Binder design against a pierisin-like domain-containing protein from Microbacterium

Target sequence: MGKFGNAFVDLWQAVVKGGKDANVRLPELTRKVDDHLEDFKIKVKQLDGTDAPDLTGSRTNRVDRTTNELLYRGDDRPPSVIFEEGFQVRDASNNNYNEFVRQNTHSNFVSTTTNPDLQWPAGYRYTVDAPGGIDADATIPDNPFGPNSYRPETEISFQGGIPRENIVGAHPVSNGTLGEWVPNPHYSGDR

Starting minibinder sequence: MTVEDAKLILASMIAIRDDLKEKFEESENGYISKAEAKKYIDKLIELAKILDSGNAEAFYKLKQ

Structure prediction before any mutation:
């Protein structure tokens, strides 16, 4: 049943119908969103008797990665595409990093993980050898995917994407099992 | 969908609410354009529909 999806659709329709101006009052919108989320918190708590995490955030400065370990990325696009193009960003105009990390938006960032065992529902797991990146956990306090979350991602994000020369290779993934390694012929060992 | 997946999706929706509150605190007059407000509401709708459907895979694929 689409209870919570319908609530936000109905909220928006009421905002559009009730307002004659091109603008919306932020305190009123925020309160209505919060009221619906309180109802949802109650329903989710009913599933097993525990609260959802209360991950509040604030503005932060970017903190860059200081380590050099290999990184991993699940992706449905095959090596025939990724080894030729690298990992391209979904929206080069969206540099809102906080939004990308917290809300999984299309952006000018490409995510990886330091955890080779993190299960992404994807057809391939790529291995990346790239310097730098943004340390999501250090940059975003109360990251919903942070070290105290249900499913820590240990995310390292690359603004502008990941060039093909920094991709070591890939394993195909079938039902969570890694298949045979496929090396990337464009990988540059000059590191 | 596991209960843990549902809680993580809810945590993402709370983060969107927090971003909206930050916009309010930064605003000069407490108003935002309907176009910008829709960006926040559309994200909430997308996450809420994922949760209603029980399709946790859709949530994790948002980052692809």
């Amino acid at each position: 049943m689409g209870k919570f999806g319908n609530a936000f659709v109905d909220l928006w329709q009421a905002v559009v119908k009730g307002g004659k101006d091109a603008n919306v009052r932020l305190p009123e919108l925020t309160r209505k969103v919060d009221d619906h989320l309180e109802d949802f918190k109650i329903k989710v708590k009913q599933l097993d008797g525990t609260d959802a995490p209360d991950l509040t955030g604030s503005r932060t400065n970017r903190v860059d990665r200081t380590t050099n370990e290999l990184l991993y990325r699940g992706d449905d696009r095959p090596p025939s595409v990724i080894f030729e193009e690298g990992f391209q960003v979904r929206d080069a105009s969206n540099n809102n990093y906080n939004e990308f990390v917290r809300q999984n938006t299309h952006s000018n960032f490409v995510s990886t993980t330091t955890n080779p065992d993190l299960q992404w529902p994807a057809g391939y797991r790529y291995t990346v050898d790239a310097p730098g990146g943004i340390d999501a956990d250090a940059t975003i306090p109360d990251n919903p995917f942070g070290p105290n979350s249900y499913r820590p991602e240990t995310e390292i994000s690359f603004q502008g994407g990941i060039p093909r020369e920094n991709i070591v290779g890939a394993h195909p993934v079938s039902n969570g099992t890694l298949g045979e390694w496929v090396p990337n012929p464009h990988y540059s060992g000059d590191r | 969908m596991t209960v843990e997946d549902a809680k993580l999706i809810l945590a993402s929706m709370i983060a969107i609410r927090d971003d909206l509150k930050e916009k309010f605190e930064e605003s000069e007059n407490g108003y935002i354009s309907k176009a910008e407000a829709k960006k926040y509401i559309d994200k909430l709708i997308e996450l809420a529909k994922i949760l209603d459907s029980g399709n946790a895979e859709a949530f994790y694929k948002l980052k692809q």

All structures and binding outcomes described here were predicted by computation, and none was measured.

The first mutant had alanine in place of Val3 and tryptophan in place of Phe24, both in the binder's first helix, and was expected to be a stronger binder than the starting design. Ala3 still lay against target Leu47 and Asp48, and Trp24 kept its partners, target Leu26 and Pro27. The broader ring may have covered that nonpolar patch better, though neither mutation was tested alone. Both were carried forward.

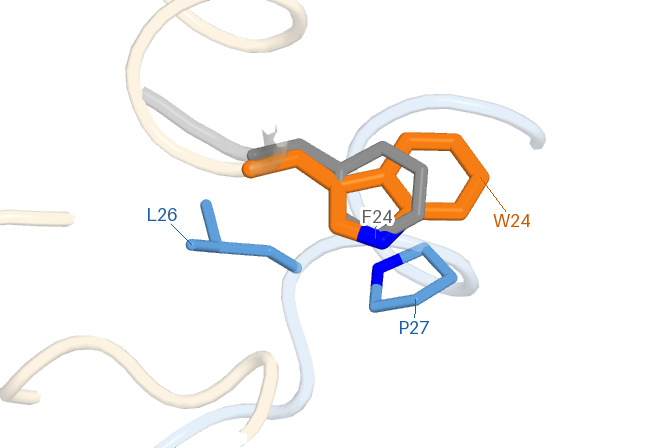
Tryptophan in place of Phe24 beside target Leu26 and Pro27, with the old side chain gray, the new one orange and target residues blue. Here and below, any dashes link polar atoms that lie close in one sampled model; the text follows the consensus of the predictions, so the two can differ.

With arginine in place of Ala6, asparagine in place of Asp18 and leucine in place of Lys38, computed binding went up. Ala6 had only grazed the target, whereas Arg6 reached Leu47 and formed a salt bridge with Asp48. Asn18 traded a contact with target Thr56 for hydrogen bonds to Asp142 and the Leu55 backbone. In the second helix, Leu38 extended a contact with target Trp12 to Val15 and Val16, a nonpolar surface suited to leucine. Any of these could have helped, and this became the best design so far.

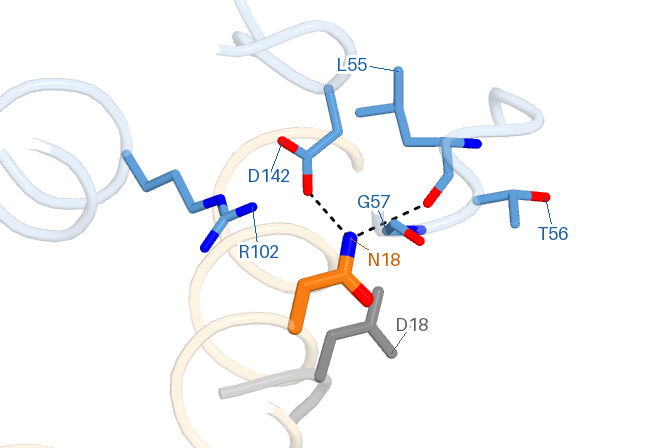
Asparagine in place of Asp18, near target Leu55, Thr56, Gly57, Arg102 and Asp142.

Glutamine in place of Glu26, together with phenylalanine in place of Leu44, made predicted binding weaker. Neutral Gln26 lost the salt bridge to target Arg59. In the second helix, Phe44 left target Phe8 and touched Leu11, Leu37 and Phe40 while keeping Val33. Either the lost charge or the bulkier ring may have been responsible, and neither was kept.

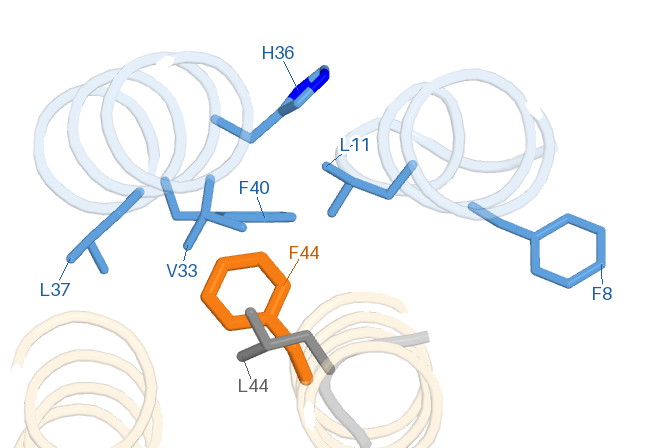
Phenylalanine in place of Leu44, among target Phe8, Leu11, Val33, His36, Leu37 and Phe40.

Serine in place of Phe59 and glutamate in place of Leu62, both in the third helix, sent computed binding sharply down. Phe59 had rested against target Phe145, and the Leu62 backbone had hydrogen-bonded to target Asn104. Neither replacement held a lasting contact, and the binder shifted on the target. Losing nonpolar side chains probably unsettled this helix, and the pair was dropped.

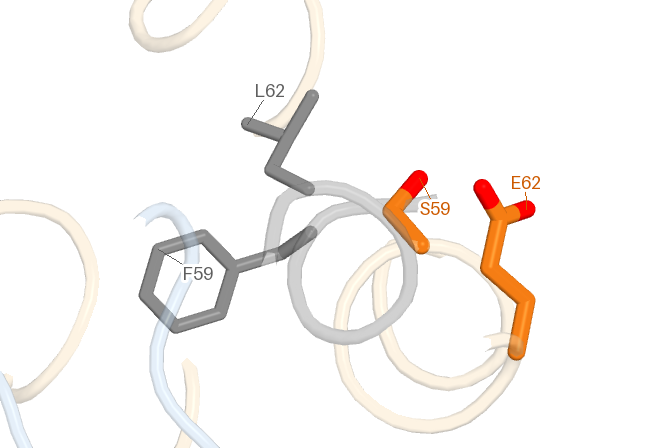
Serine in place of Phe59 and glutamate in place of Leu62, with the old binder laid onto the new pose and no target residue near enough to draw.

Glutamate in place of Lys49 left predicted binding about the same. Both side chains only brushed target Gly5 from the second helix, which probably explains why reversing the charge mattered so little. Lys49 stayed.

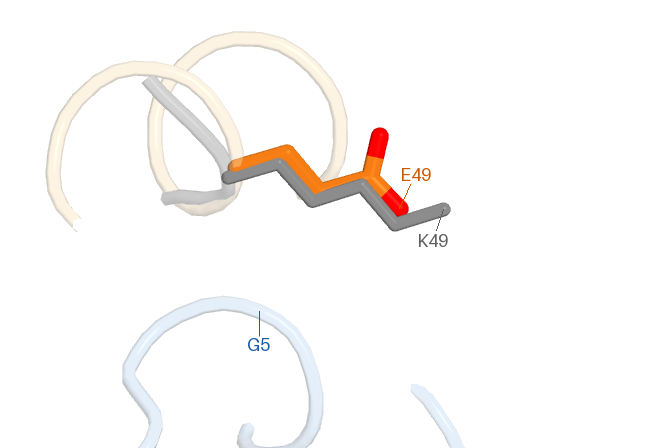
Glutamate in place of Lys49, near target Gly5.

A mutant with threonine in place of Leu8, lysine in place of Leu10 and leucine in place of Asp52 was expected to be a much weaker binder. Leu8 had met target Phe145 and Arg151, Leu10 had met Val44 and Ala52, and Asp52, in the second helix, had hydrogen-bonded to the target backbone from Lys3 to Gly5. No reliable placement emerged for the mutant, so its contacts could not be read. Each mutation reversed the polarity of a contact residue, a plausible cause, and all were discarded.

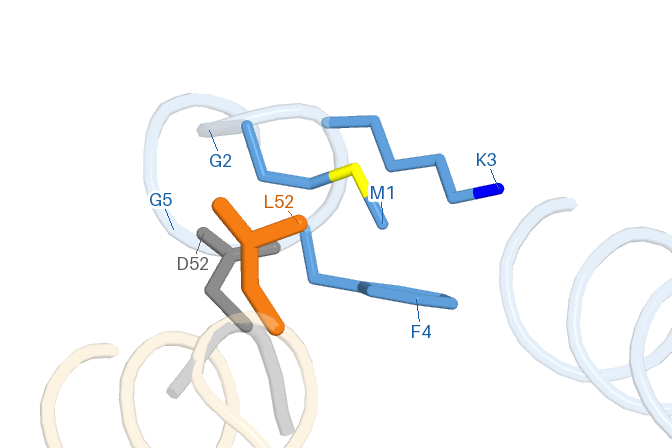
Leucine in place of Asp52 near target Met1 to Gly5, with the mutant laid onto the earlier design's pose.

Predicted binding was much weaker with tryptophan in place of Glu4, arginine in place of Ile32 and methionine in place of Leu38. Trp4 lost the contact with target Tyr150, and nearby binder Leu8 came away from Phe145 and Arg151. Arg32, on the binder's short strand, kept its backbone hydrogen bond to target Val24, though it put a charge beside Leu26. Met38 retained leucine's partners. The visible damage lay in the first helix, but no single cause was isolated and nothing was kept.

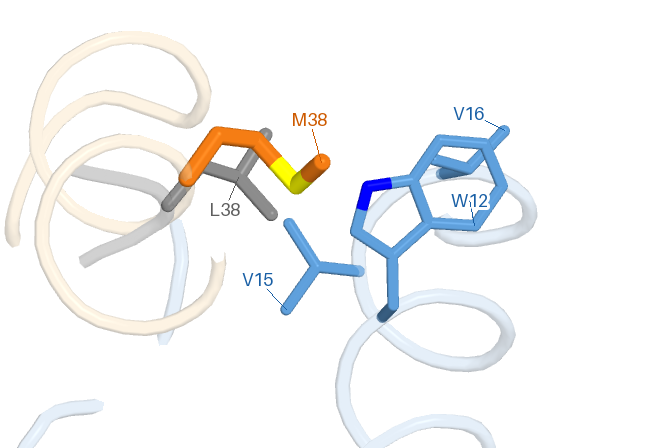
Methionine in place of Leu38, beside target Trp12, Val15 and Val16.

Computed binding went down with arginine in place of Ile45 and methionine in place of Tyr60. Arg45 still touched target Phe8 and Trp12, but brought a charged group to a surface where isoleucine had needed no water around it. Met60 lost tyrosine's contact with target Phe145 and, lacking a hydroxyl, its hydrogen bond to Arg151. Both were plausible costs, and the best design so far stood.

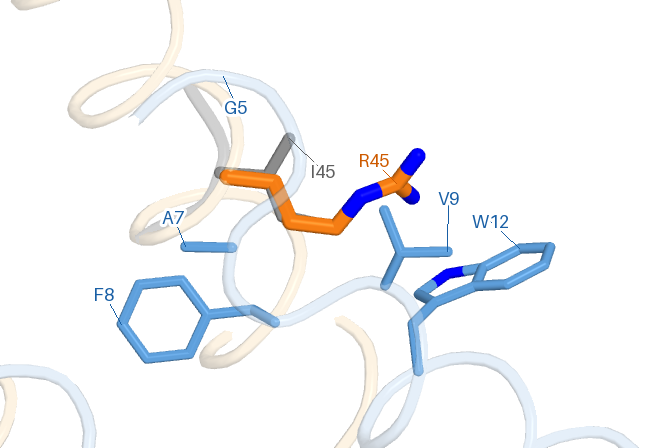
Arginine in place of Ile45, near target Gly5, Ala7, Phe8, Val9 and Trp12.

Leucine in place of Lys34, tyrosine in place of Leu44 and leucine in place of Lys63 gave a mutant expected to be a weaker binder. Leu34, in the second helix, could not reproduce lysine's hydrogen bonds to the backbone of target Val16, Gly18 and Gly19. Tyr44 gained a hydrogen bond to the target Leu37 backbone but left Phe8. Leu63, in the third helix, gave up salt bridges to target Glu153 and Glu155. The lost polar interactions may have outweighed the gains, and the mutant was set aside.

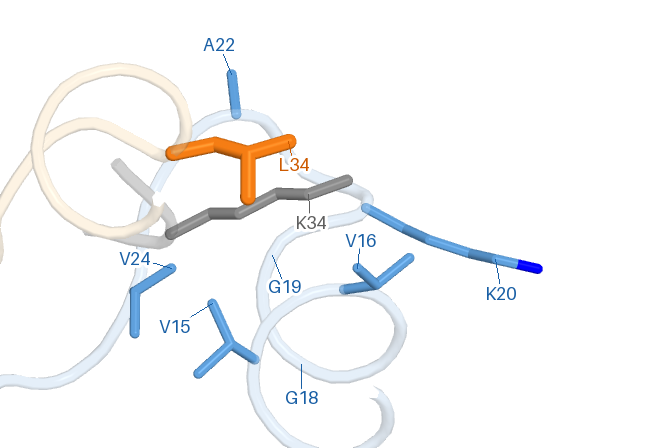
Leucine in place of Lys34, near target Val15, Val16, Gly18, Gly19, Lys20, Ala22 and Val24.

With aspartate in place of Ser27, glutamate in place of Asp52 and phenylalanine in place of Lys63, computed binding fell steeply. The binder's pose moved. Loop residue 27 had had little contact to lose, and Glu52 kept a hydrogen bond to the target Gly5 backbone. Phe63 lay along target Asn148 to Pro152, away from the glutamates that lysine had paired with. The missing positive charge was again a suspect, and none of the mutations was retained.

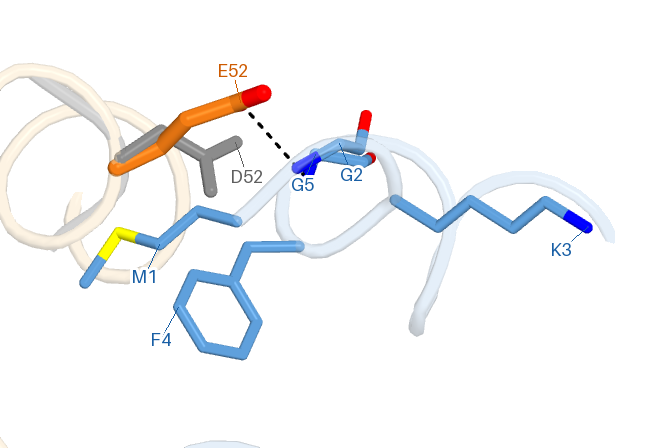
Glutamate in place of Asp52 near target Met1 to Gly5, with the old binder laid onto the new pose.

Valine in place of Ile16 made predicted binding stronger. This first-helix position touched target Gln103 both before and after losing a carbon, so the contacts did not explain the gain. The mutation was carried forward into the best design so far.

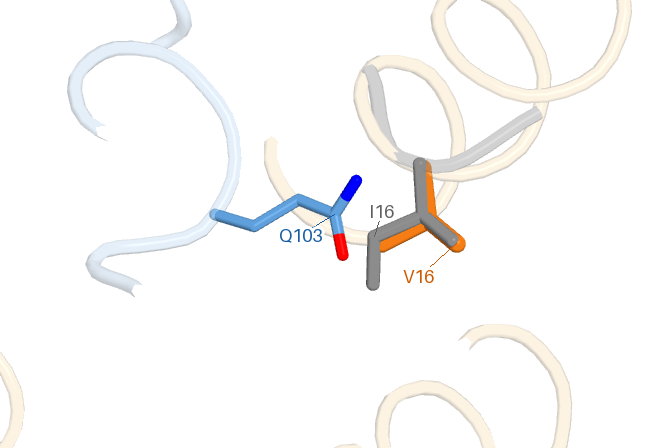
Valine in place of Ile16, beside target Gln103.

Aspartate in place of Gly30 and tyrosine in place of Lys49 produced little change in computed binding. In the loop before the strand, Asp30 kept the backbone hydrogen bond to target Leu26 and also touched Pro27. Tyr49 reached target Met1 and Gly5. These added contacts at the rim apparently brought no net benefit, and neither mutation was adopted.

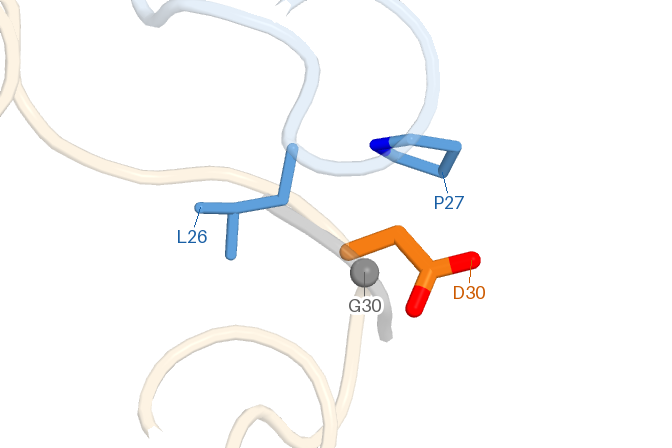
Aspartate in place of Gly30, beside target Leu26 and Pro27.

The mutant with tryptophan in place of Met13 was expected to be a far weaker binder. Trp13 kept target Leu37 and Phe40 and added Phe8, but further along the first helix, Ala15 lost target Pro144 and Asp19 lost Glu99 and Arg102. The rigid ring probably needed more room than flexible methionine and disturbed the seating of the helix. Met13 stayed.

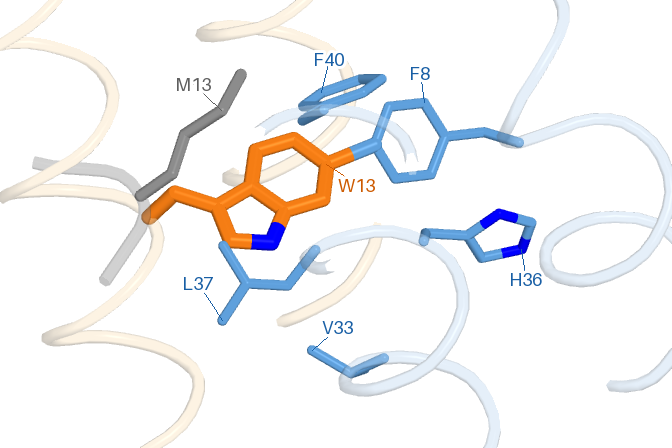
Tryptophan in place of Met13, among target Phe8, Val33, His36, Leu37 and Phe40.

Glutamate in place of Asp52, now alone, left predicted binding essentially unchanged. Glu52 hydrogen-bonded to the backbone of target Gly2 and Gly5, preserving part of aspartate's network at the start of a target helix. Exposed backbone NH groups at such helix ends generally suit a carboxylate. The result suggested that the other mutations had caused the earlier drop seen with Glu52. Aspartate was retained.

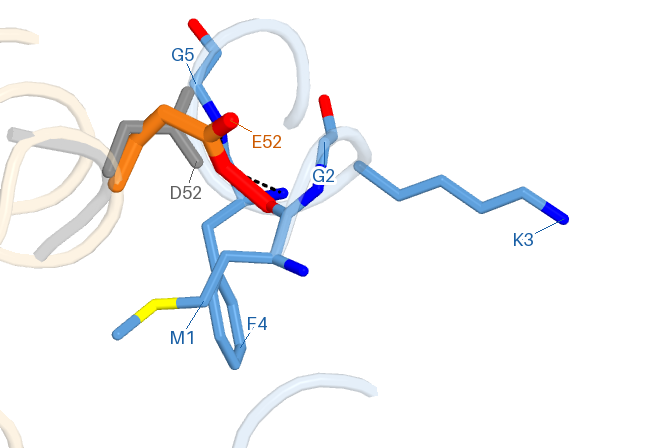
Glutamate in place of Asp52, near target Met1 to Gly5.

Computed binding went far down with phenylalanine in place of Ala37 and methionine in place of Leu44. In the second helix, Ala37 had touched only target Val24, whereas Phe37 also pressed against Val15, Leu26 and Leu29, and binder Leu20 lost its own contact with Leu29. Met44 kept target Phe8 but exchanged Val33 for Leu37. Crowding by the ring was a reasonable guess, although methionine could have contributed. Both were dropped.

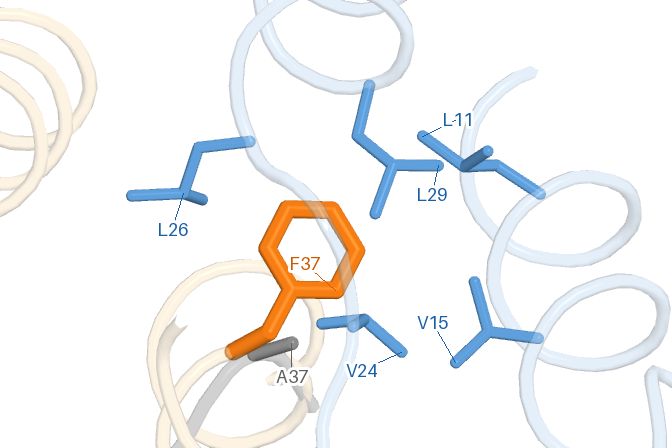
Phenylalanine in place of Ala37 among target Leu11, Val15, Val24, Leu26 and Leu29, with the old binder laid onto the new pose.

Predicted binding was weaker with tyrosine in place of Arg6 and lysine in place of Asp52. Tyr6 spread along the target helix from Phe40 to Leu47 but lost the salt bridge to Asp48, which binder Lys7 took over. Lys52 merely touched target Gly5 and lost the backbone hydrogen bonds, as might be expected of a donor facing other donors. Neither mutation was kept.

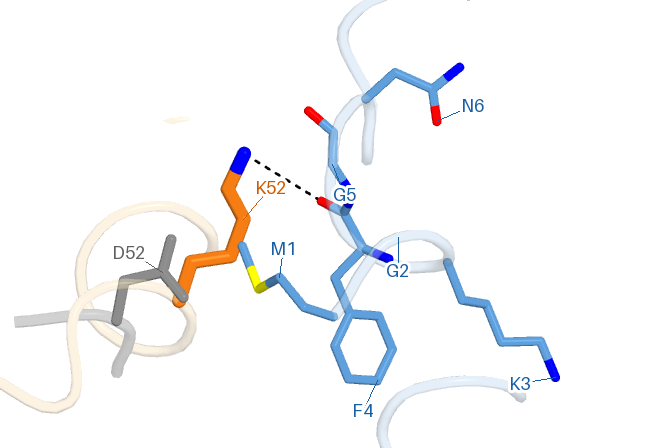
Lysine in place of Asp52, near target Met1 to Asn6.

Serine in place of Asp52 gave a mutant expected to be a much weaker binder. Ser52 hydrogen-bonded to the backbone of target Met1 and no longer to the stretch from Gly2 to Gly5. Since glutamate had been tolerated, the site appeared to need a carboxylate, for which a short neutral hydroxyl was a poor substitute. Asp52 stayed.

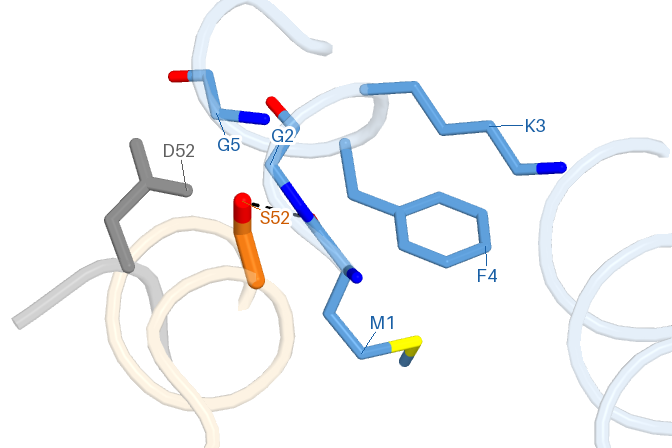
Serine in place of Asp52, near target Met1 to Gly5.

Leucine in place of Ile14 and phenylalanine in place of Ile32 made predicted binding much weaker. In the first helix, Leu14 left target Lys41, Pro53 and Leu55 for Leu37. On the strand, Phe32 still touched target Leu26, but its backbone hydrogen bond moved from Val24 to Asn23. Both positions remained nonpolar, so side-chain shape probably mattered at one or both. The isoleucines were retained.

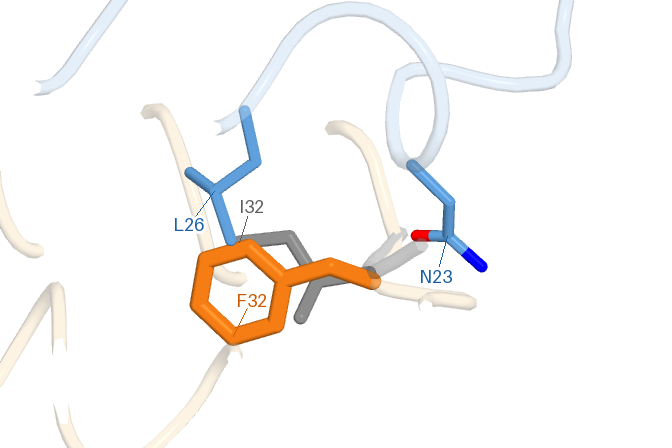
Phenylalanine in place of Ile32 beside target Asn23 and Leu26, with the old binder laid onto the new pose.

The best design overall was the mutant that introduced Val16, which also carried Ala3, Arg6, Asn18, Trp24 and Leu38. It had a confidently predicted interface and was expected to be a much stronger binder than the starting design.

Final minibinder sequence: MTAEDRKLILASMIAVRNDLKEKWEESENGYISKAEALKYIDKLIELAKILDSGNAEAFYKLKQ

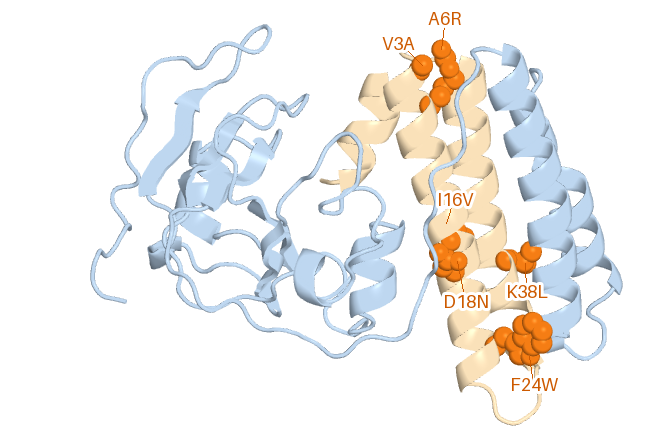
The final complex, with the target pale blue, the binder pale orange and side chains that differ from the start as orange spheres.

For this target, the predictions favored a closely fitted nonpolar core. Binder Met13 and Ile14 met the target around Leu37, Phe40 and Leu55, while Leu38, Leu44 and Ile45 covered Phe8, Trp12 and their neighbors. Leu8, Phe59 and Tyr60 gathered at target Phe145, Trp24 and Ile32 lay against target Leu26, and valine was preferred to isoleucine at binder position 16.

Around that core, the predictions favored a carboxylate at binder position 52 for the target's exposed backbone. The best design also paired Arg6 with target Asp48, Glu26 with Arg59, and Lys63 with Glu153 and Glu155, while Asn18 and Lys34 hydrogen-bonded to the target backbone. Binder position 49 tolerated varied side chains.

The clearest things to avoid, by these predictions, were tryptophan at binder position 13 and serine at 52, each tested alone. Rings at 37 or 44, charges on nonpolar patches and removal of Lys63 appeared only in combined mutants, so those warnings were less certain. Extra contacts did not reliably raise computed binding, and matching shape and charge appeared to matter more.